Side-chain replacements in a minibinder against a PAAR domain-containing protein

The target is a PAAR domain-containing protein from Enterobacterales, and the sequence used may be just one domain of it. Its site combines a largely hydrophobic strand with neighboring helices and loops. The binder is an 86-residue miniprotein.

Target sequence: MASALNSDKFNLSHVAGKMGHYPPNVQGKSMEKQYTNELSAELLASMDISPFSAEELSAMTEGSREQIEAQEAWTRQHPVNGLWRFATERSRTRLGGVVVNASSPAAFQLDDGSEIHKALVGDCVVYPDGRRARIISGAGDAATHSNGVSFALVGSVLDNGDEIVSTPQSMAMLVSRDSVPMPDNFLVPVLPALC

Starting binder: MRNLEIVIFNPILGIPIRFKSSEGLDALREFAKANGGKLSKDDLRKILESIIFPYNPRLKKQYEKLSEEEKKKAVEEIAQFISAFF

Predicted structure:
């Protein structure tokens, strides 16, 4: 069951997005909603939204108000300029592959109550013809599982040259901002160990 | 150089939770390491006060508006979201 708290405060329609399951090789089913790295104006507006009215700000202690205003000033000086959503089971690739059996214990709960696990570098993609590929790039040091392996993203590449292009979860992403440097190993392919 | 933000849209508080990947993840990992990889509900309140709220002053302010029962539920839901990254 999704949380009992009201989730509608966010002005992001795809955060409250519709869910379905798209198991590998299932014919005739409706496609579940998929989310891309498109940075829409609606999403941009929601990243740094201030939930406080001018009246609420003026009623705060001076210290609280100053802290909030300083954070808001910083985000205005450094607007979001890119995003990369976390890949999961049932993320899709450009050439028609689907991420399967994601190895991370980290999960999102979808609107239908199902759990969907975050993918790691090294996780497997299966194609309709049964071919397999492995994810070879990810967030690097920007987002690493406690076992030292980085999380896969929309934008991660596979060992066959394919790329993850969408994901069924709308809750979590990495974002970049103007004048803030990108990590050196972000989405850089790693050489897989030979089997 | 882990300069990106992790952004998590959280239905409980209506404000996205944000971490700077270089500061927030390191702090959470050091806390988990110090506690042997086990987190109690008491540990989670410490995580909120020492790790989460310093990076999320708007979230702190919204949390302070909650009743005690709502705070207990919010603590549990925040823990679930955070554990999704570790």

Every structure here is computed rather than measured, as is every judgment of whether binding rises or falls. Each step makes two replacements in the working design, meaning the best binder so far.

Step 1 makes L4Y and E77D. The binder's L4 nestles among target A142, L174, V175, S176, M182, P183 and F186, while E77 has no consistent contact. For this variant, predicted affinity declines, and the starting binder stays in place. The complex cannot be modelled reliably, so the new contacts are unknown. Tyrosine may be too large or polar for leucine's niche, though E77D could also contribute.

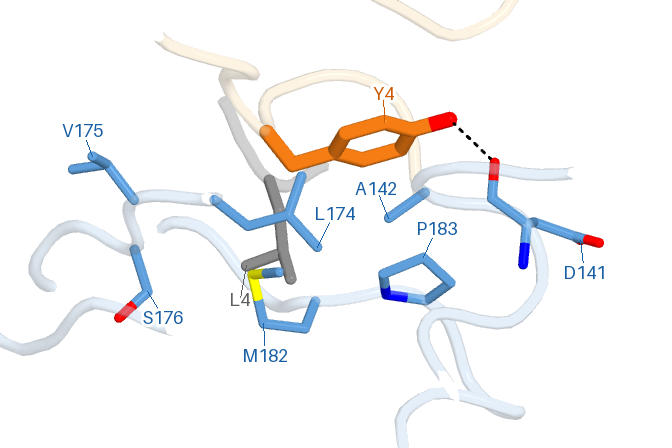
L4Y near target L174, V175, M182 and P183, with the old side chain gray, the new one orange and target residues blue. Each close-up shows one of several predicted models, with close polar atoms joined by dashes; only those that persist from model to model count as bonds in the text.

Step 2 makes L13Q and F86Q. The binder's L13 has no regular partner, and its F86 hydrogen-bonds through the backbone to target S146. Where these replacements are made, predicted affinity drops steeply, and both are discarded. No dependable binding geometry emerges. Exchanging two hydrophobic side chains for polar ones might undermine the binder's own packing.

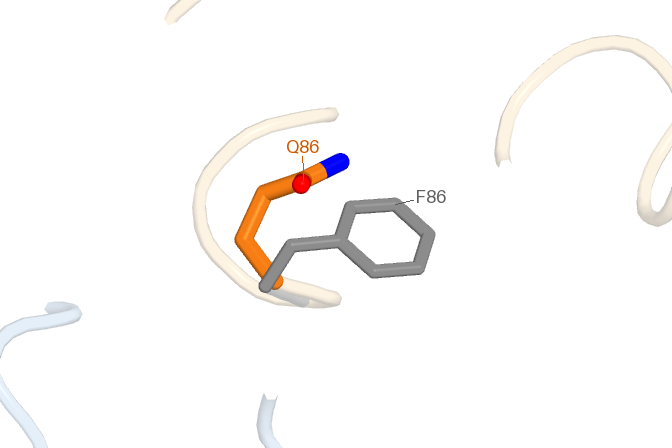
The binder's F86Q replacement, with no target residue close enough to be drawn.

Step 3 makes R29N and F85L. The binder's R29 hydrogen-bonds to the backbone of target T144, and F85 rests against the target's F86. The pair lowers predicted affinity and is set aside. N29 touches target S146 but lacks the T144 bond. L85 keeps its partner, while the neighboring binder residue loses its bond to S146. Shorter side chains plausibly hold this target loop less well.

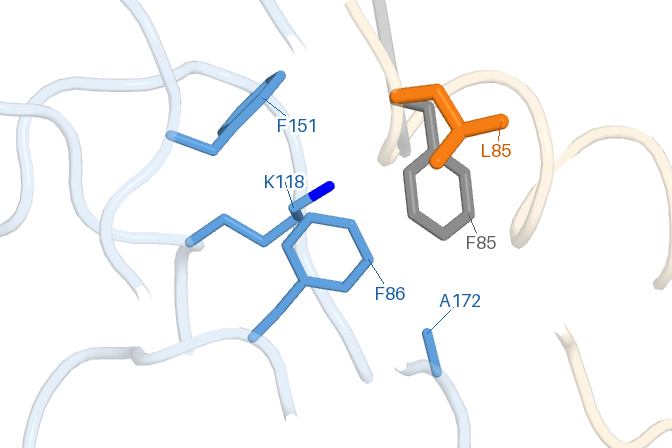
F85L beside target F86, K118, F151 and A172.

Step 4 makes L13I and G14W in a binder loop. L13 has no lasting contact, and G14 only grazes target K9 and F10. Binding is predicted to weaken relative to the working design, so neither is kept. The model cannot place this variant with confidence. The loop may need glycine's flexibility or lack room for tryptophan, but no contacts are available to support either idea.

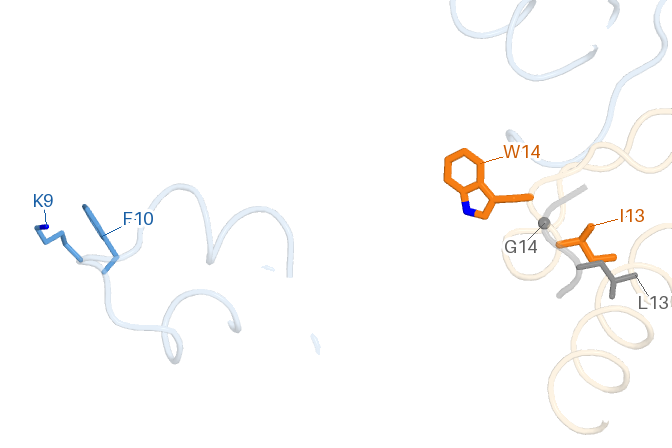
G14W and L13I near target K9 and F10.

Step 5 makes S21H and F85Y. The binder's S21 lies against target A142, and F85 against the target's F86. For this variant, computed affinity falls, and the working design stands. H21 adds hydrogen bonds to the backbone of target D141 and A142, but Y85 merely brushes target F86, K118, T144 and F151. The hydroxyl may keep the ring from seating, at a cost the added bonds do not repay.

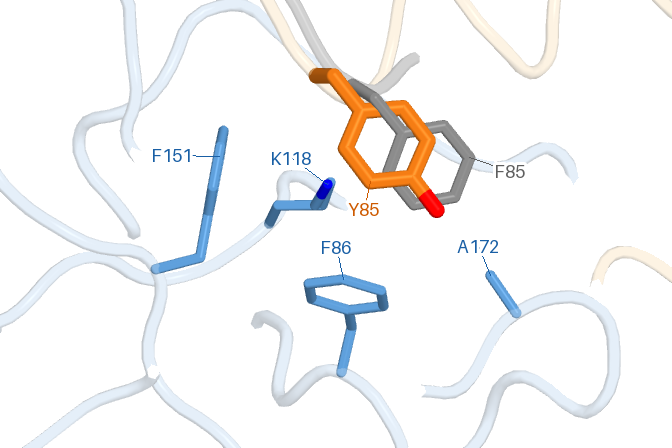
F85Y with target F86, K118, F151 and A172.

Step 6 makes Q80R and A84S in the binder's fourth helix. Q80 has no consistent contact, and A84 touches target A106. With these replacements, predicted affinity climbs, and the variant becomes the working design. R80 lies along target A107 and F108, while S84 touches A107 and hydrogen-bonds to target K118. Nearby, binder F81 gains contacts with target F86 and A172, and F85 forms a backbone hydrogen bond with target S146. Arginine's reach and serine's hydroxyl seem to seat the helix better, although their shares cannot be separated.

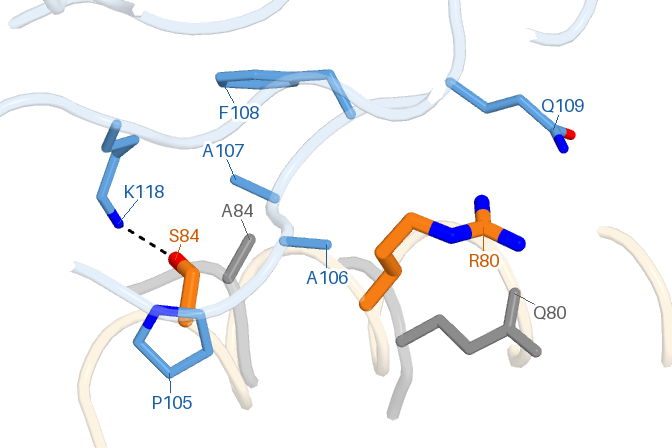
A84S and Q80R facing target A106, A107, F108 and K118.

Step 7 makes K61R and F85Y. The binder's K61 touches target F52 and M60, while F85 now contacts target F151 as well as bonding to S146. The change lowers predicted affinity and is not adopted. R61 keeps lysine's partners, but the binder settles in a different position, with Y85 against target F108 and its backbone bonded to K118. Tyrosine has now appeared in two weaker variants, which suggests that this spot prefers an unsubstituted ring.

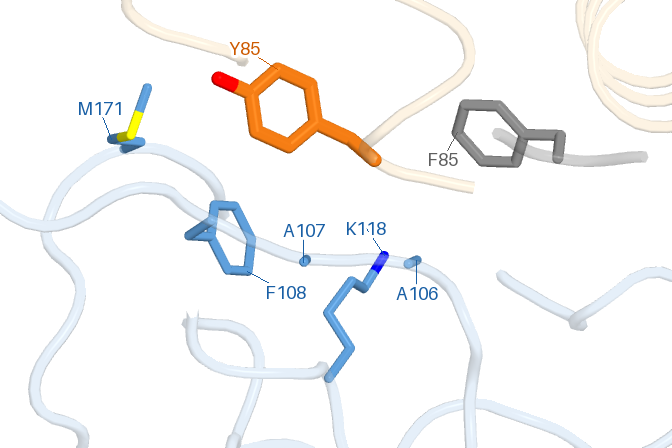
F85Y near target A107, F108, K118 and M171, with the old binder laid onto the new pose.

Step 8 makes E5D and N56D. The binder's E5 pairs its backbone with target V175, touches V175 and R177, and forms a salt bridge with R177. N56 has no regular partner. Binding is predicted to improve on the working design, and both replacements carry forward. D5 keeps the pairing and the salt bridge, while D56 also stays off the target. Binder K61 gains a salt bridge with target E56 and a hydrogen bond to the backbone of P51. Aspartate often stabilizes the start of a helix, so D56 may help indirectly by steadying the one that carries K61.

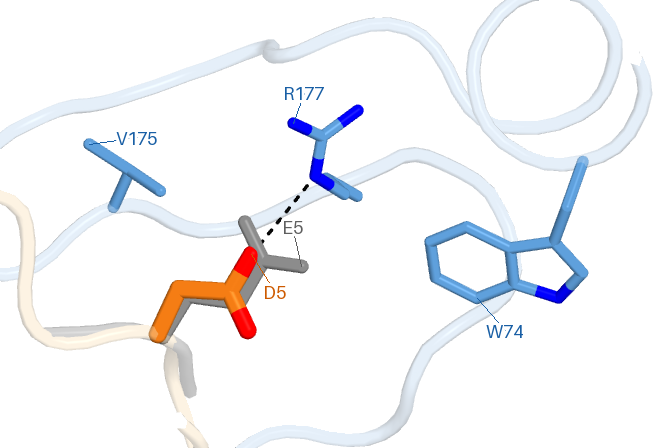
E5D beside target W74, V175 and R177.

Step 9 makes R29Y and E77V. The binder's R29 holds the backbone of target T144, and E77 skims target M171. For this variant, predicted affinity declines, and both are dropped. Y29 only brushes target A143 and T144, and V77 stays at the fringe of M171. Losing arginine's hydrogen bond is a plausible cause, though valine is also a poorer helix former than glutamate.

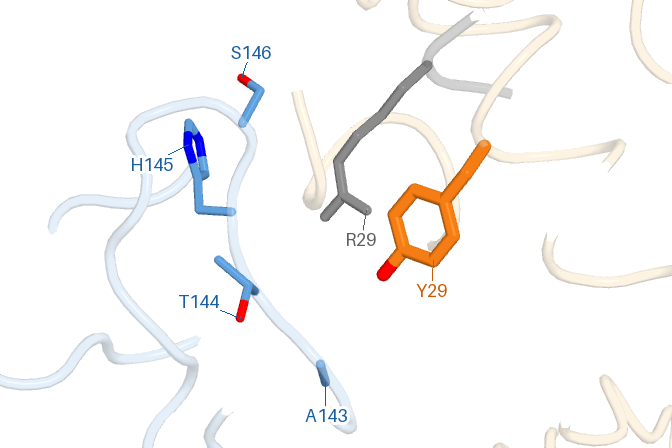
R29Y next to target A143, T144, H145 and S146.

Step 10 makes D5E and S22I. The binder's D5 pairs with target V175 and bridges to R177, while S22 has no lasting contact. Where these are made, predicted affinity rises, giving a new working design. The restored E5 again lies against R177 as well as bridging to it, and I22 adds a contact with target D141. Both directions of the swap at position 5 have accompanied gains, so either acid appears acceptable, and isoleucine's added surface may matter more.

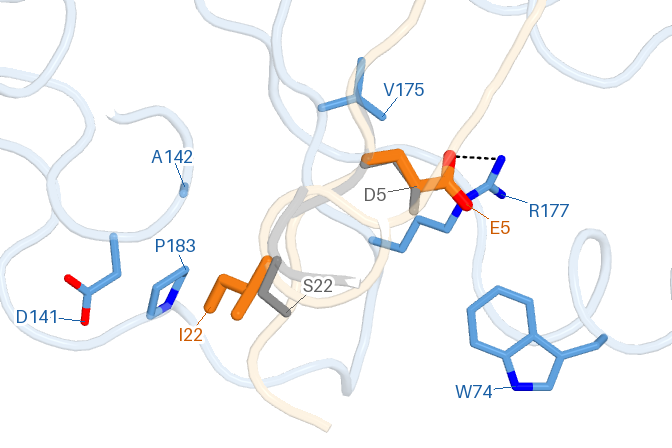
D5E and S22I with target D141, A142, V175 and R177.

Step 11 makes L4D and E5D. The binder's L4 sits among target L174, V175, S176, M182, P183 and F186, and E5 engages V175 and R177. The pair sharply lowers predicted affinity and is rejected. D5 keeps the backbone pairing and salt bridge, but D4 loses all of leucine's partners and touches only target A142. Since D5 was tolerated earlier, the likely cause is placing a short, charged side chain at a hydrophobic niche.

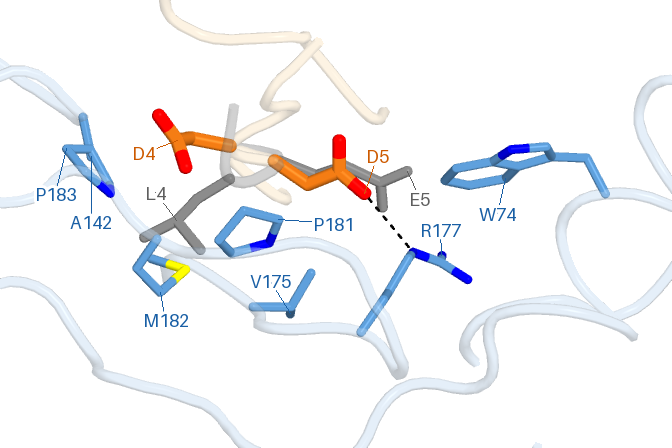
L4D and E5D near target V175, R177, M182 and P183.

Step 12 makes I6F and R29V. The binder's I6 rests on target L174, and R29 bonds to target T144. Binding is predicted to be much weaker than in the working design, which is retained. F6 still touches L174, but V29 no longer reaches the target, and the salt bridge from binder R2 to target D184 disappears. The missing bonds and a bulky ring on the paired strand could each contribute.

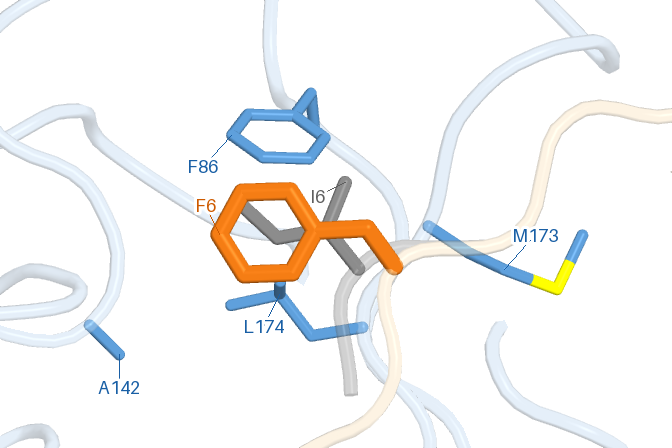
I6F among target F86, A142, M173 and L174.

Step 13 makes I8L and R18F. The binder's I8 touches target M171. R18 hydrogen-bonds to the backbone of target M47 and bridges to D48, though it also lies near the like-charged R177. For this variant, computed affinity falls, and neither replacement stays. L8 keeps its contact, whereas F18 simply leans on M47. Arginine's two polar links are probably worth more than relief from the repulsion.

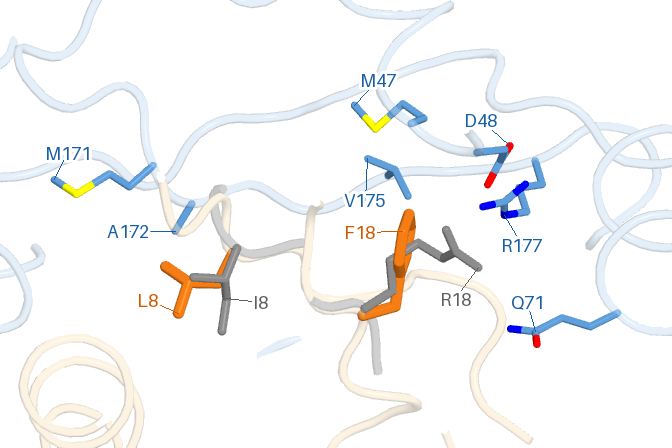
R18F and I8L with target M47, D48, M171 and R177.

Step 14 makes I6F and S50E. The binder's I6 lies against target L174, and S50 has no consistent contact. With these replacements, predicted affinity slips a long way, and the working design is unchanged. E50 stays off the target. F6 touches target F86 as well as L174, but binder L4 loses target V175 and binder I8 loses target M171. Losses on both sides suggest that the ring disturbs the strand's fit.

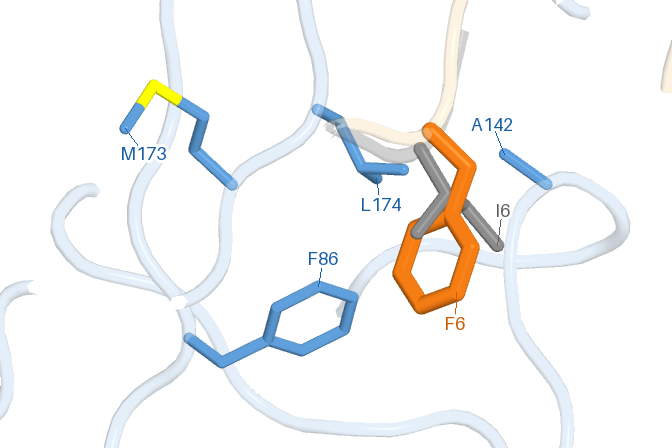
I6F beside target F86, A142, M173 and L174.

Step 15 makes P16F and R29V. The binder's P16 touches target M47, and R29 bonds to target T144. The change greatly lowers predicted affinity and is discarded. F16 spreads across target L43, S46 and M47, while binder F9 loses the first two and V29 has no regular partner. The new ring seems to displace an existing contact, and the T144 bond is again missing.

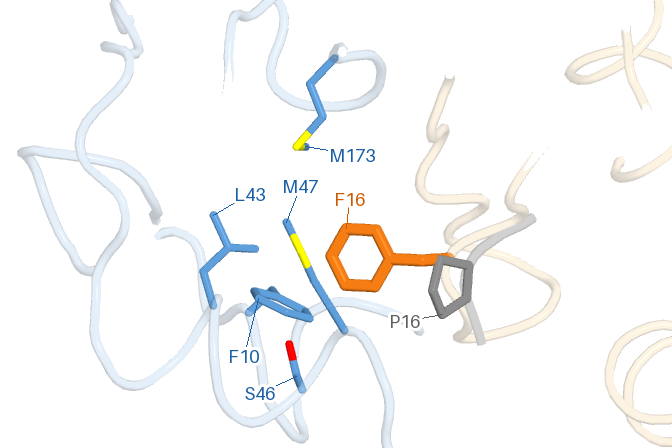
P16F near target L43, S46, M47 and M173.

Step 16 makes I6F and F9L. The binder's I6 touches target L174, while F9 contacts target L43, S46, M47 and M173 and pairs its backbone with M171. Binding is predicted to weaken greatly relative to the working design, so neither is adopted. F6 again reaches target F86. L9 keeps M171 and M173 but appears too small to span across to the target helix. I6F has accompanied a large loss with three different partners, making it a strong suspect, although it is never tested alone.

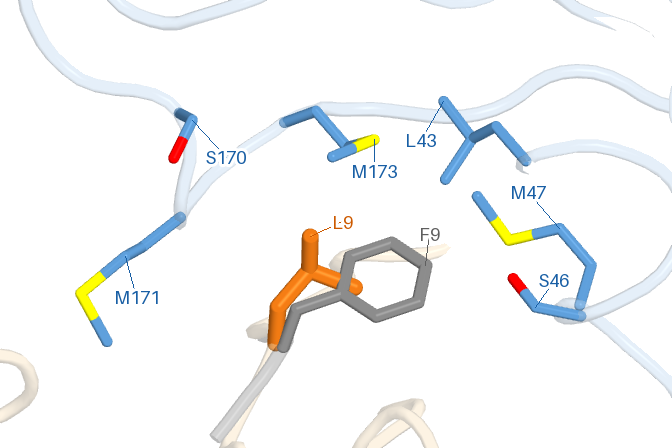
F9L with target L43, S46, M47, M171 and M173.

The best design overall comes from step 10 and differs from the start by S22I, N56D, Q80R and A84S. Its predicted binding is far better than the starting binder's, and its interface is modelled with confidence.

Final binder: MRNLEIVIFNPILGIPIRFKSIEGLDALREFAKANGGKLSKDDLRKILESIIFPYDPRLKKQYEKLSEEEKKKAVEEIARFISSFF

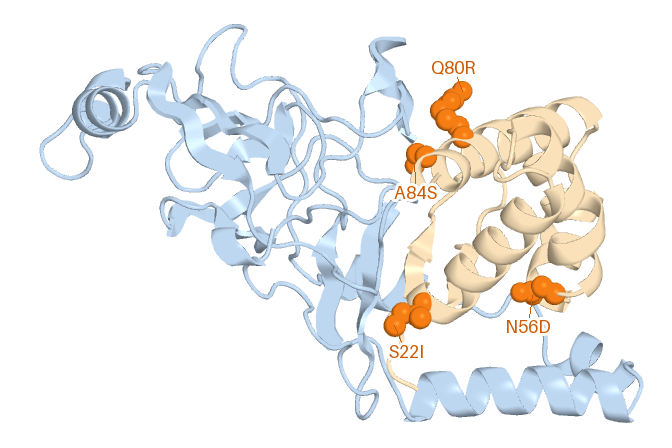
The whole final complex, target pale blue and binder pale orange, with side chains that differ from the start as orange spheres.

Against this target, the predictions favor a binder strand whose backbone pairs with target M171, M173 and V175. Along it, they favor leucine at binder position 4 for the hydrophobic niche, an acid at 5 for target R177, isoleucine at 6 and phenylalanine at 9 to reach target L43 and M47. Around that core, they favor arginines at 18 and 29 for target D48 and the T144 backbone, and lysine at 61 near target E56. The fourth helix fares best with arginine at 80, serine at 84 for target K118, and phenylalanine at 85 and 86. Isoleucine at 22 and aspartate at 56 also accompany predicted gains.

The predictions disfavor charge or tyrosine at binder position 4, added rings at 6, 14 and 16, tyrosine or leucine at 85, and giving up the arginines' polar bonds. Because every replacement was made as part of a pair, these single-position preferences remain inferences.